The binder covers a mostly helical surface of a Yip1 domain-containing protein from Aquificota, where nonpolar side chains lie among acidic and other polar ones.

Target sequence: MIKVVLKLLFKPGEYWEEYLSLENSGWKYLIKYGLTLALIGPVLSFFSLKLQEGYSDIDALVYSVTTYFMDIATVIVFSFITSRFLKVDFSLLMKIYVGVNFPIWLSDIVDIYQPLRFLSNIGLLYSFYILWSGLGFIKQKDKFIWTALIHLVLYVSNATISELIATSPLVKKVLQNFN

Starting binder: QEPVLARFFSPEELRFYRRALDDAQEKILEDGSVDAFFKYMFLVFGLRLKYGKPAAATVRRIGRAQ

The predicted pose of the binder on its target:
């Protein structure tokens, strides 16, 4: 896992062919890399929000669970939308977009400490480079601007929905009924 | 006791962002306003660029009994 992540981050132009051959379906990439790496932010945020930002256990849990599932859903939605837009196999785009998210998910390590959290924006910026490189490998570089717009819109929509749900009185009320 | 994020805001900035976020959320939920959703979205993204996540949710909590 770590070796794959580092090779794609630092040598994407050379590594795409090997990276895409590691497993036979995009779902295996989502399970192997997505379910694990996307946990970094939610786990660290759960503790840092409680310790540094005054969140209750349930408020921190609602945020962390919501952002985790929104990150996974974003991969699925991006892969679907771009497969229709680019007329490229859904599974292939899922493999690529899991890799595009590597810098985003890894940069979430800064969520442990509030004054550093803005540095996660470097991960977002770097994800556009990985996207550009991946599109180049599948000979779709001419579609980069539109695909990058889809990536940005989904990132911001993910953020908006996650933070709306995290502050919703209804979601908190439902969850409190199960405690 | 107070969120660490509160150190980065003046009291006027906090009132502005809290009011703007609360008003936009209310219009989204009660009226289904697309304009309010985009306003909320731009506020969230702007706050994330400056302070990371979940800055908007934390700003809305500052100074409130929870």
């Amino acid at each position: 896992m770590i070796k794959v992540v580092l090779k794609l981050l630092f040598k994407p132009g050379e590594y795409w062919e090997e990276y895409l051959s590691l497993e036979n379906s995009g779902w295996k990439y989502l399970i192997k890399y997505g379910l694990t790496l996307a946990l970094i932010g939610p786990v660290l945020s759960f503790f840092s929000l409680k310790l540094q930002e005054g969140y209750s256990d349930i408020d921190a849990l609602v945020y962390s669970v919501t952002t985790y599932f929104m990150d996974i859903a974003t991969v699925i939605v991006f892969s679907f939308i771009t497969s229709r837009f680019l007329k490229v196999d859904f599974s292939l785009l899922m493999k690529i977009y899991v890799g595009v998210n590597f810098p985003i998910w890894l940069s979430d390590i800064v969520d442990i400490y509030q004054p550093l959290r803005f540095l996660s924006n470097i991960g977002l910026l770097y994800s556009f480079y990985i996207l550009w490189s991946g599109l180049g490998f599948i000979k779709q570089k001419d579609k980069f601007i539109w695909t990058a717009l889809i990536h940005l819109v989904l990132y911001v929509s993910n953020a908006t929905i996650s933070e709306l749900i995290a502050t919703s009185p209804l979601v908190k009320k439902v969850l409190q009924n199960f405690n | 006791q107070e969120p660490v994020l509160a150190r980065f805001f003046s009291p006027e900035e906090l009132r502005f962002y809290r009011r703007a976020l609360d008003d936009a959320q209310e219009k989204i939920l009660e009226d289904g306003s697309v304009d309010a959703f985009f306003k909320y979205m731009f506020l969230v993204f702007g706050l994330r660029l400056k302070y990371g996540k979940p800055a908007a949710a934390t700003v809305r909590r500052i100074g409130r009994a929870q």

Every structure and outcome here comes from a prediction model, with nothing measured in an assay. Each variant makes its swaps in the baseline, the best binder so far.

## Variant 1: positions 41 and 61

How does Met41→Thr with Arg61→His stack up against the baseline on binding?

Result: Roughly level in the prediction, so neither swap is kept. In helix 3, Thr41 trades packing on target Val156 for a hydrogen bond to Thr160. In helix 4, His61 loses arginine's salt bridge to target Asp59, but also its possible repulsion from Lys172. These changes may cancel.

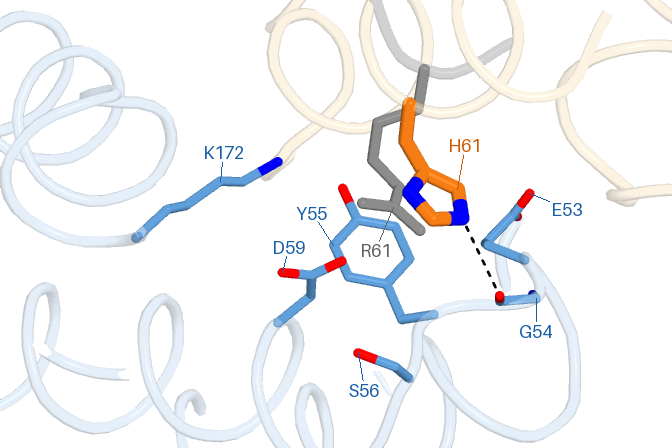
Arg61→His near target Tyr55, Asp59 and Lys172, with the old side chain gray, the new one orange and target residues blue. Dashes in these pictures mark polar contacts in a single prediction; the text counts only contacts that most of the models share.

## Variant 2: positions 5 and 53

Do Leu5→Met and Lys53→Arg improve binding?

Result: Yes, predicted binding improves, and both swaps enter the baseline. Met5, in helix 1, keeps leucine's contacts with target Glu53 and Gln114. At binder loop position 53, lysine forms a salt bridge with target Asp108, while arginine's broader charged tip reaches Asp111 too. That may explain the gain, though neither swap is tested alone.

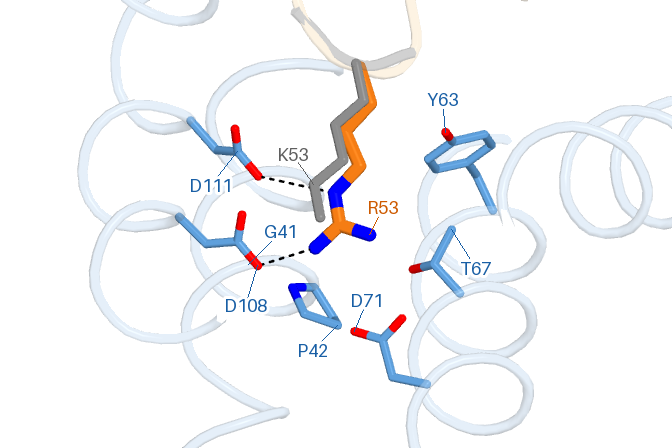
Lys53→Arg near target Asp71, Asp108 and Asp111.

## Variant 3: positions 40, 60 and 64

Tyr40→Ser, Arg60→Glu and Arg64→His: good idea or bad idea?

Result: Bad idea; predicted binding drops sharply. Tyr40 lies against target Thr160, Glu163 and Leu164, whereas little serine only grazes Thr160. Glu60 loses a hydrogen bond to target Thr167 but pairs with Lys172, and position 64 has no lasting contact either way. Losing the ring is a plausible cause, among three simultaneous changes.

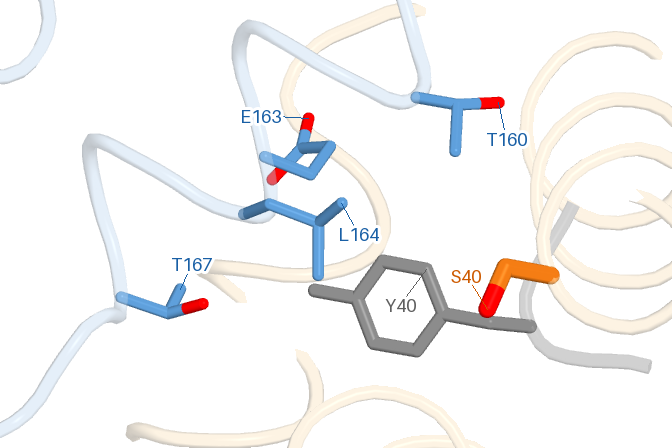
Tyr40→Ser beside target Thr160, Glu163 and Leu164.

## Variant 4: position 13

How does Glu13→Gln compare with the baseline?

Result: About level in predicted binding, and the baseline stays. The swap removes a negative charge from helix 2, where neither side chain holds a contact with the target.

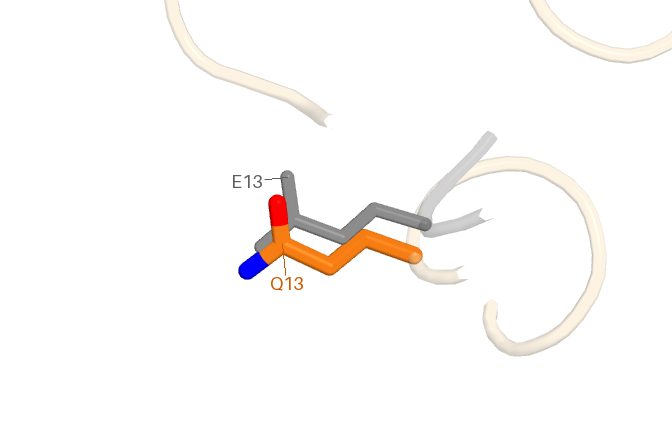
Glu13→Gln, with no target residue close enough to draw.

## Variant 5: position 18

Does Arg18→Gln improve binding?

Result: Yes, in the model, and Gln18 is carried forward. Neither residue at this helix 2 position engages the target, and binder Ile28 even loses its packing on target Leu164. The contacts do not explain the gain.

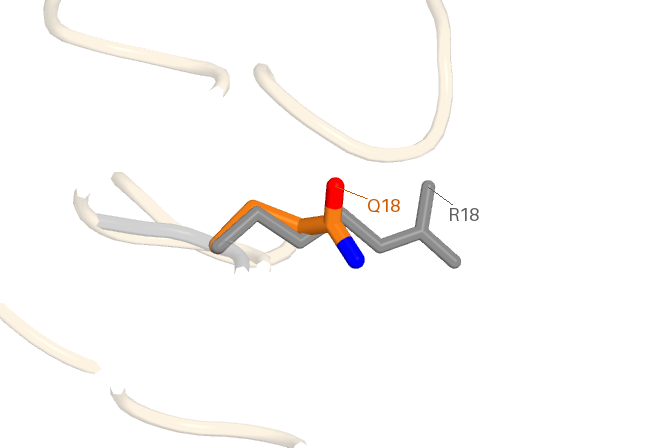
Arg18→Gln, with no target residue near enough to show.

## Variant 6: positions 19, 33 and 45

Is combining Arg19→Glu, Ser33→Asp and Phe45→Asp a good idea?

Result: Good idea; predicted affinity rises, and all three join the baseline. Positions 19 and 33 make no stable target contact. In helix 3, Phe45 rests on target Tyr155 and Val156; Asp45 keeps the Val156 contact and hydrogen-bonds to Thr160. Binder Arg60 also gains a salt bridge to target Glu163. No single swap can be credited.

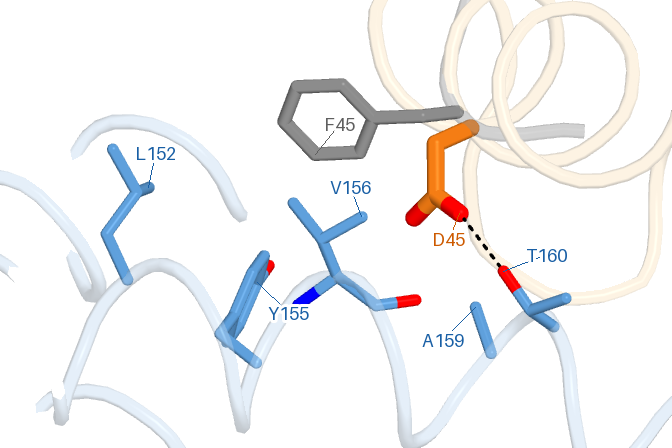
Phe45→Asp near target Tyr155, Val156 and Thr160.

## Variant 7: position 56

Where does Ala56→Phe stand against the baseline?

Result: Far behind in predicted binding. Ala56, in helix 4, only brushes target Glu163, while phenylalanine presses on both Glu163 and Tyr63. Elsewhere, binder Val4, Tyr51 and Arg53 each lose a contact, though others form. The bulky ring may nudge the binder out of its fit.

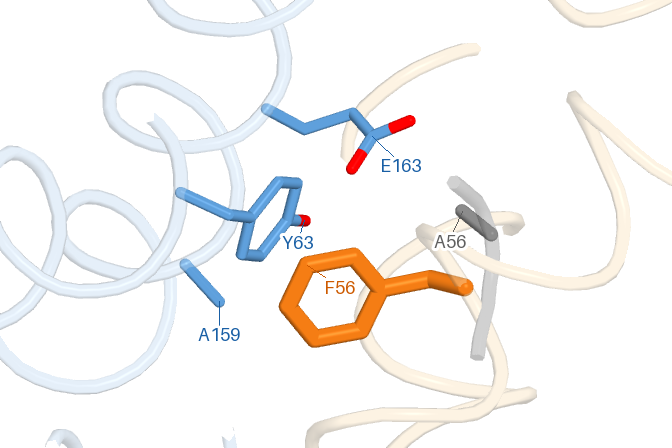
Ala56→Phe near target Tyr63 and Glu163.

## Variant 8: positions 44 and 61

Do Val44→Ile and Arg61→Pro improve binding?

Result: No, predicted binding is much worse, and the model cannot place the binder reliably. Isoleucine adds bulk where Val44 meets target Ala159 and Glu163. Proline cannot reproduce Arg61's salt bridge to target Asp59 and may distort helix 4. Since the variant with His61 loses that bridge harmlessly, distortion or crowding seems likelier.

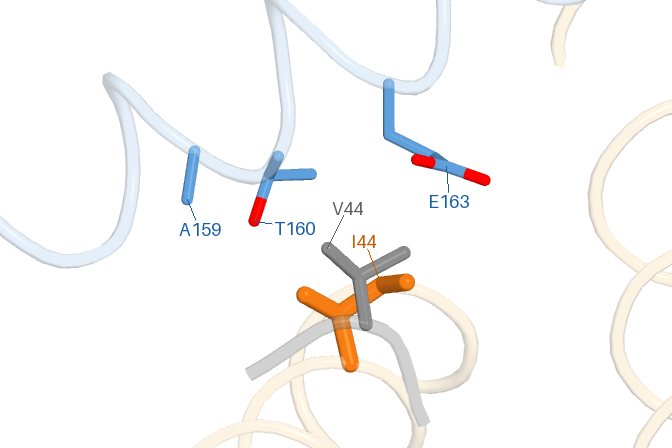
Val44→Ile near target Ala159, Thr160 and Glu163.

## Variant 9: positions 37 and 50

Phe37→Leu with Lys50→His: good idea or bad?

Result: Bad idea; computed binding falls steeply. Phe37, in helix 3, covers target Thr160 and Leu164, which the smaller leucine hardly reaches. Position 50 trades a glancing contact with target Phe118 for a backbone hydrogen bond to Arg117. Lost packing may be responsible, but the swaps are not separated.

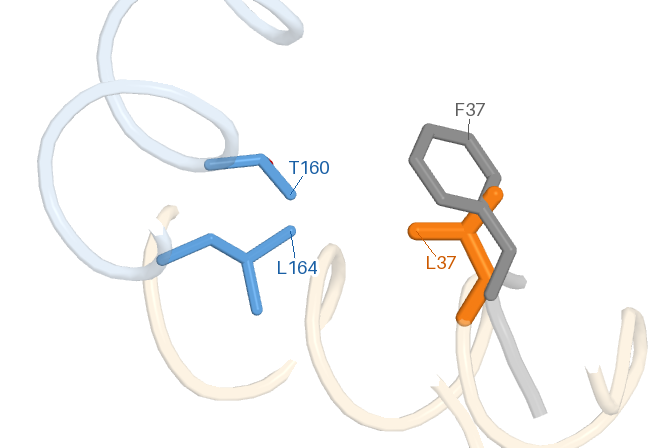
Phe37→Leu beside target Thr160 and Leu164.

## Variant 10: position 45

How does the reversal Asp45→Phe stack up?

Result: Roughly level in the prediction, so Asp45 stays. The ring regains packing on target Tyr155 and gives up the hydrogen bond to Thr160. Either chemistry seems to serve, suggesting that variant 6's gain does not rest on Asp45 alone.

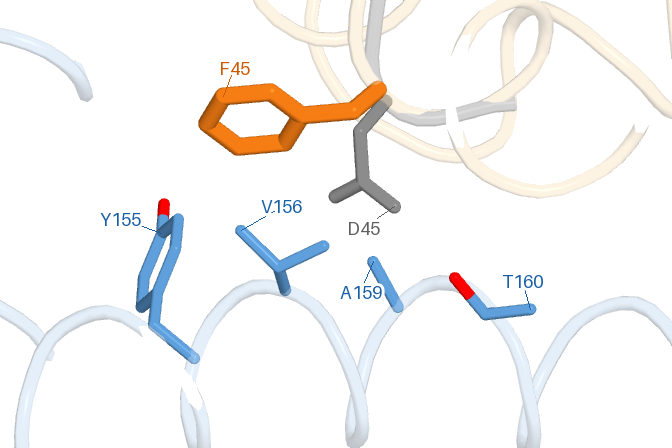
Asp45→Phe near target Tyr155, Val156 and Thr160.

## Variant 11: position 5

Does Met5→His improve binding?

Result: No, it makes predicted binding far worse. Met5 lies against target Gln114 and hydrogen-bonds through the backbone to Glu53. Histidine still bonds to Glu53 but loses the Gln114 packing. A flexible, nonpolar chain appears to suit this spot better than a polar ring.

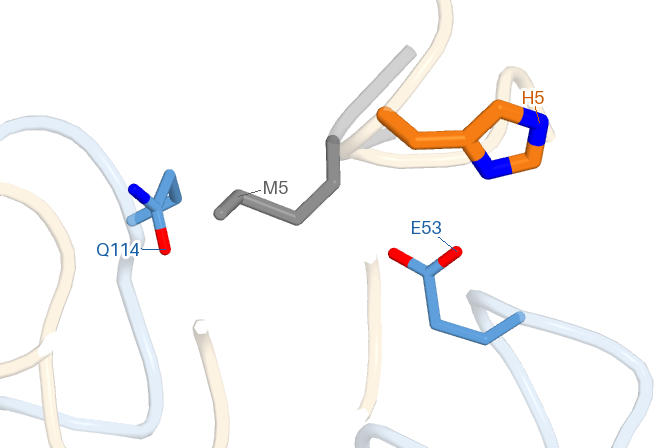
Met5→His beside target Glu53 and Gln114.

## Variant 12: position 51

Is Tyr51→Lys a good idea or a bad one?

Result: A bad one; expected binding drops greatly, with no trustworthy placement of the binder. Tyr51, late in helix 3, makes a backbone hydrogen bond to target Gln114, which hardly explains so large a loss. Its ring may help hold the local shape in a way that charged, flexible lysine cannot.

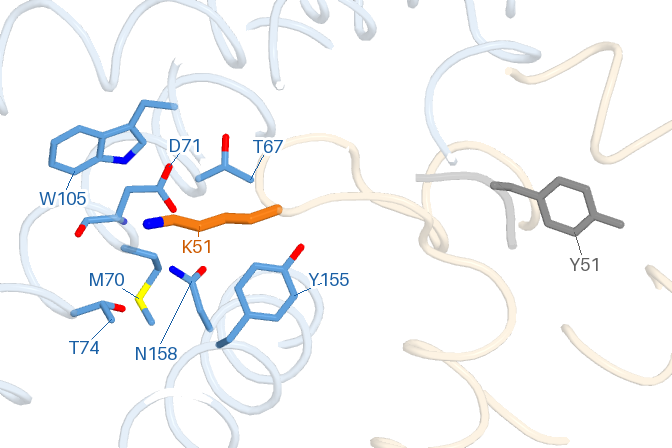
Tyr51→Lys, laid onto the earlier design's pose, near target Asp71, Trp105 and Tyr155.

## Variant 13: positions 5, 8 and 50

How do Met5→Asn, Phe8→Leu and Lys50→Val fare against the baseline?

Result: Far behind it in modelled binding. Asn5 only skims target Glu53 and Gln114, and Leu8 loses phenylalanine's packing on Pro115. Val50, like lysine, just grazes target Phe118. Helix 1 seems to loosen its hold, echoing the His5 result, though the blame cannot be divided.

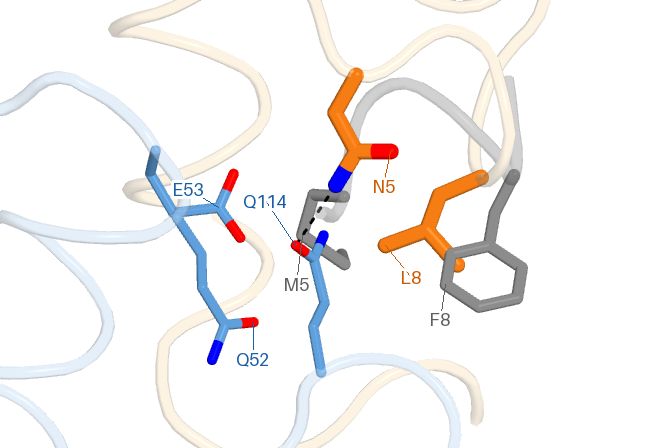
Met5→Asn and Phe8→Leu, with the old binder laid onto the new pose, near target Gln52, Glu53 and Gln114.

## Variant 14: positions 3, 53 and 60

Do Pro3→His, Arg53→Tyr and Arg60→Val improve binding?

Result: No, predicted binding is far poorer, and the binder's position becomes uncertain. In the baseline, Pro3 rests on target Glu53, Arg53 pairs with target Asp71 and Asp108, and Arg60 with Glu163. Neutral replacements cannot form those salt bridges, a likely but unisolated cause.

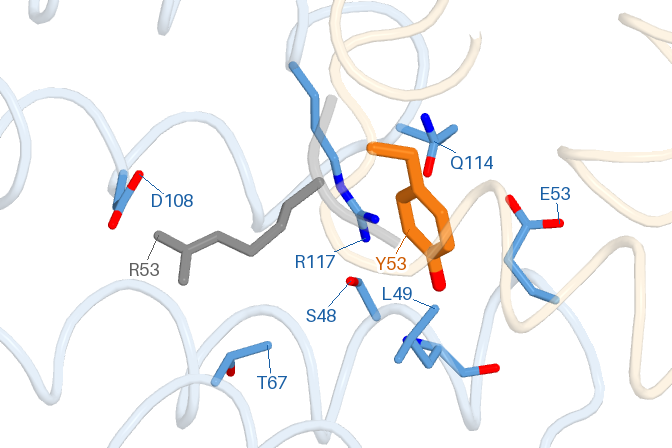
Arg53→Tyr, laid onto the earlier design's pose, near target Thr67, Asp108 and Arg117.

## Variant 15: positions 40 and 57

Tyr40→Phe plus Ala57→Val: good idea or bad idea?

Result: Bad idea; predicted binding plunges, and no dependable bound arrangement emerges. Phe40 keeps the ring that covers target Thr160, Glu163 and Leu164 but lacks its hydroxyl. Branched valine may crowd the spot where Ala57 hydrogen-bonds through the backbone to target Glu163. Either swap could be responsible.

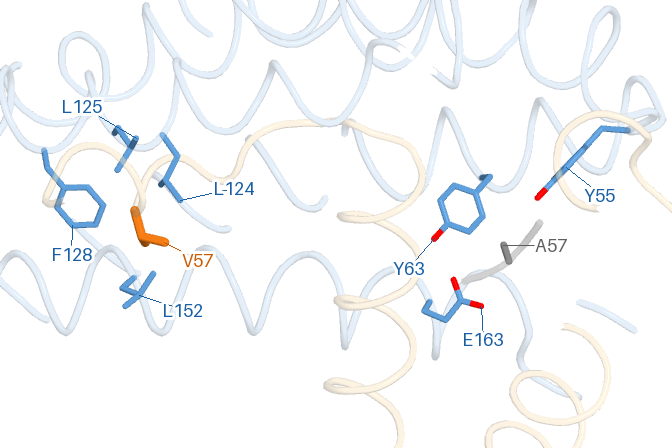
Ala57→Val, laid onto the earlier design's pose, near target Tyr55, Tyr63 and Glu163.

## The final design

The best design is variant 6, carrying Leu5→Met, Arg18→Gln, Arg19→Glu, Ser33→Asp, Phe45→Asp and Lys53→Arg. It is predicted to bind far better than the starting binder, with a confidently modelled interface.

Final sequence: QEPVMARFFSPEELRFYQEALDDAQEKILEDGDVDAFFKYMFLVDGLRLKYGRPAAATVRRIGRAQ

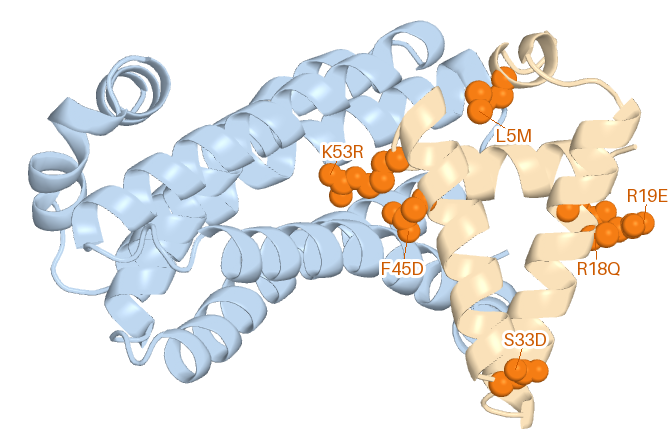
The final complex, with the target pale blue, the binder pale orange and side chains that differ from the start as orange spheres.

## What this target wants

The predictions favor nonpolar packing in two places: binder Met5 and Phe8 against target Gln114 and Pro115, and the rings of binder Phe37 and Tyr40 over target Thr160 and Leu164. They also favor binder Arg53 facing the target's acidic patch around Asp108, and Arg60 near target Glu163 and Thr167. Binder position 45 accepts aspartate or phenylalanine.

Single swaps give the clearest warnings: avoid histidine at binder position 5, lysine in place of Tyr51, and a bulky ring in place of Ala56. Combined swaps suggest, less firmly, avoiding smaller residues at 8, 37 and 40, larger ones at 44 and 57, loss of positive charge at 53 and 60, and proline at 61.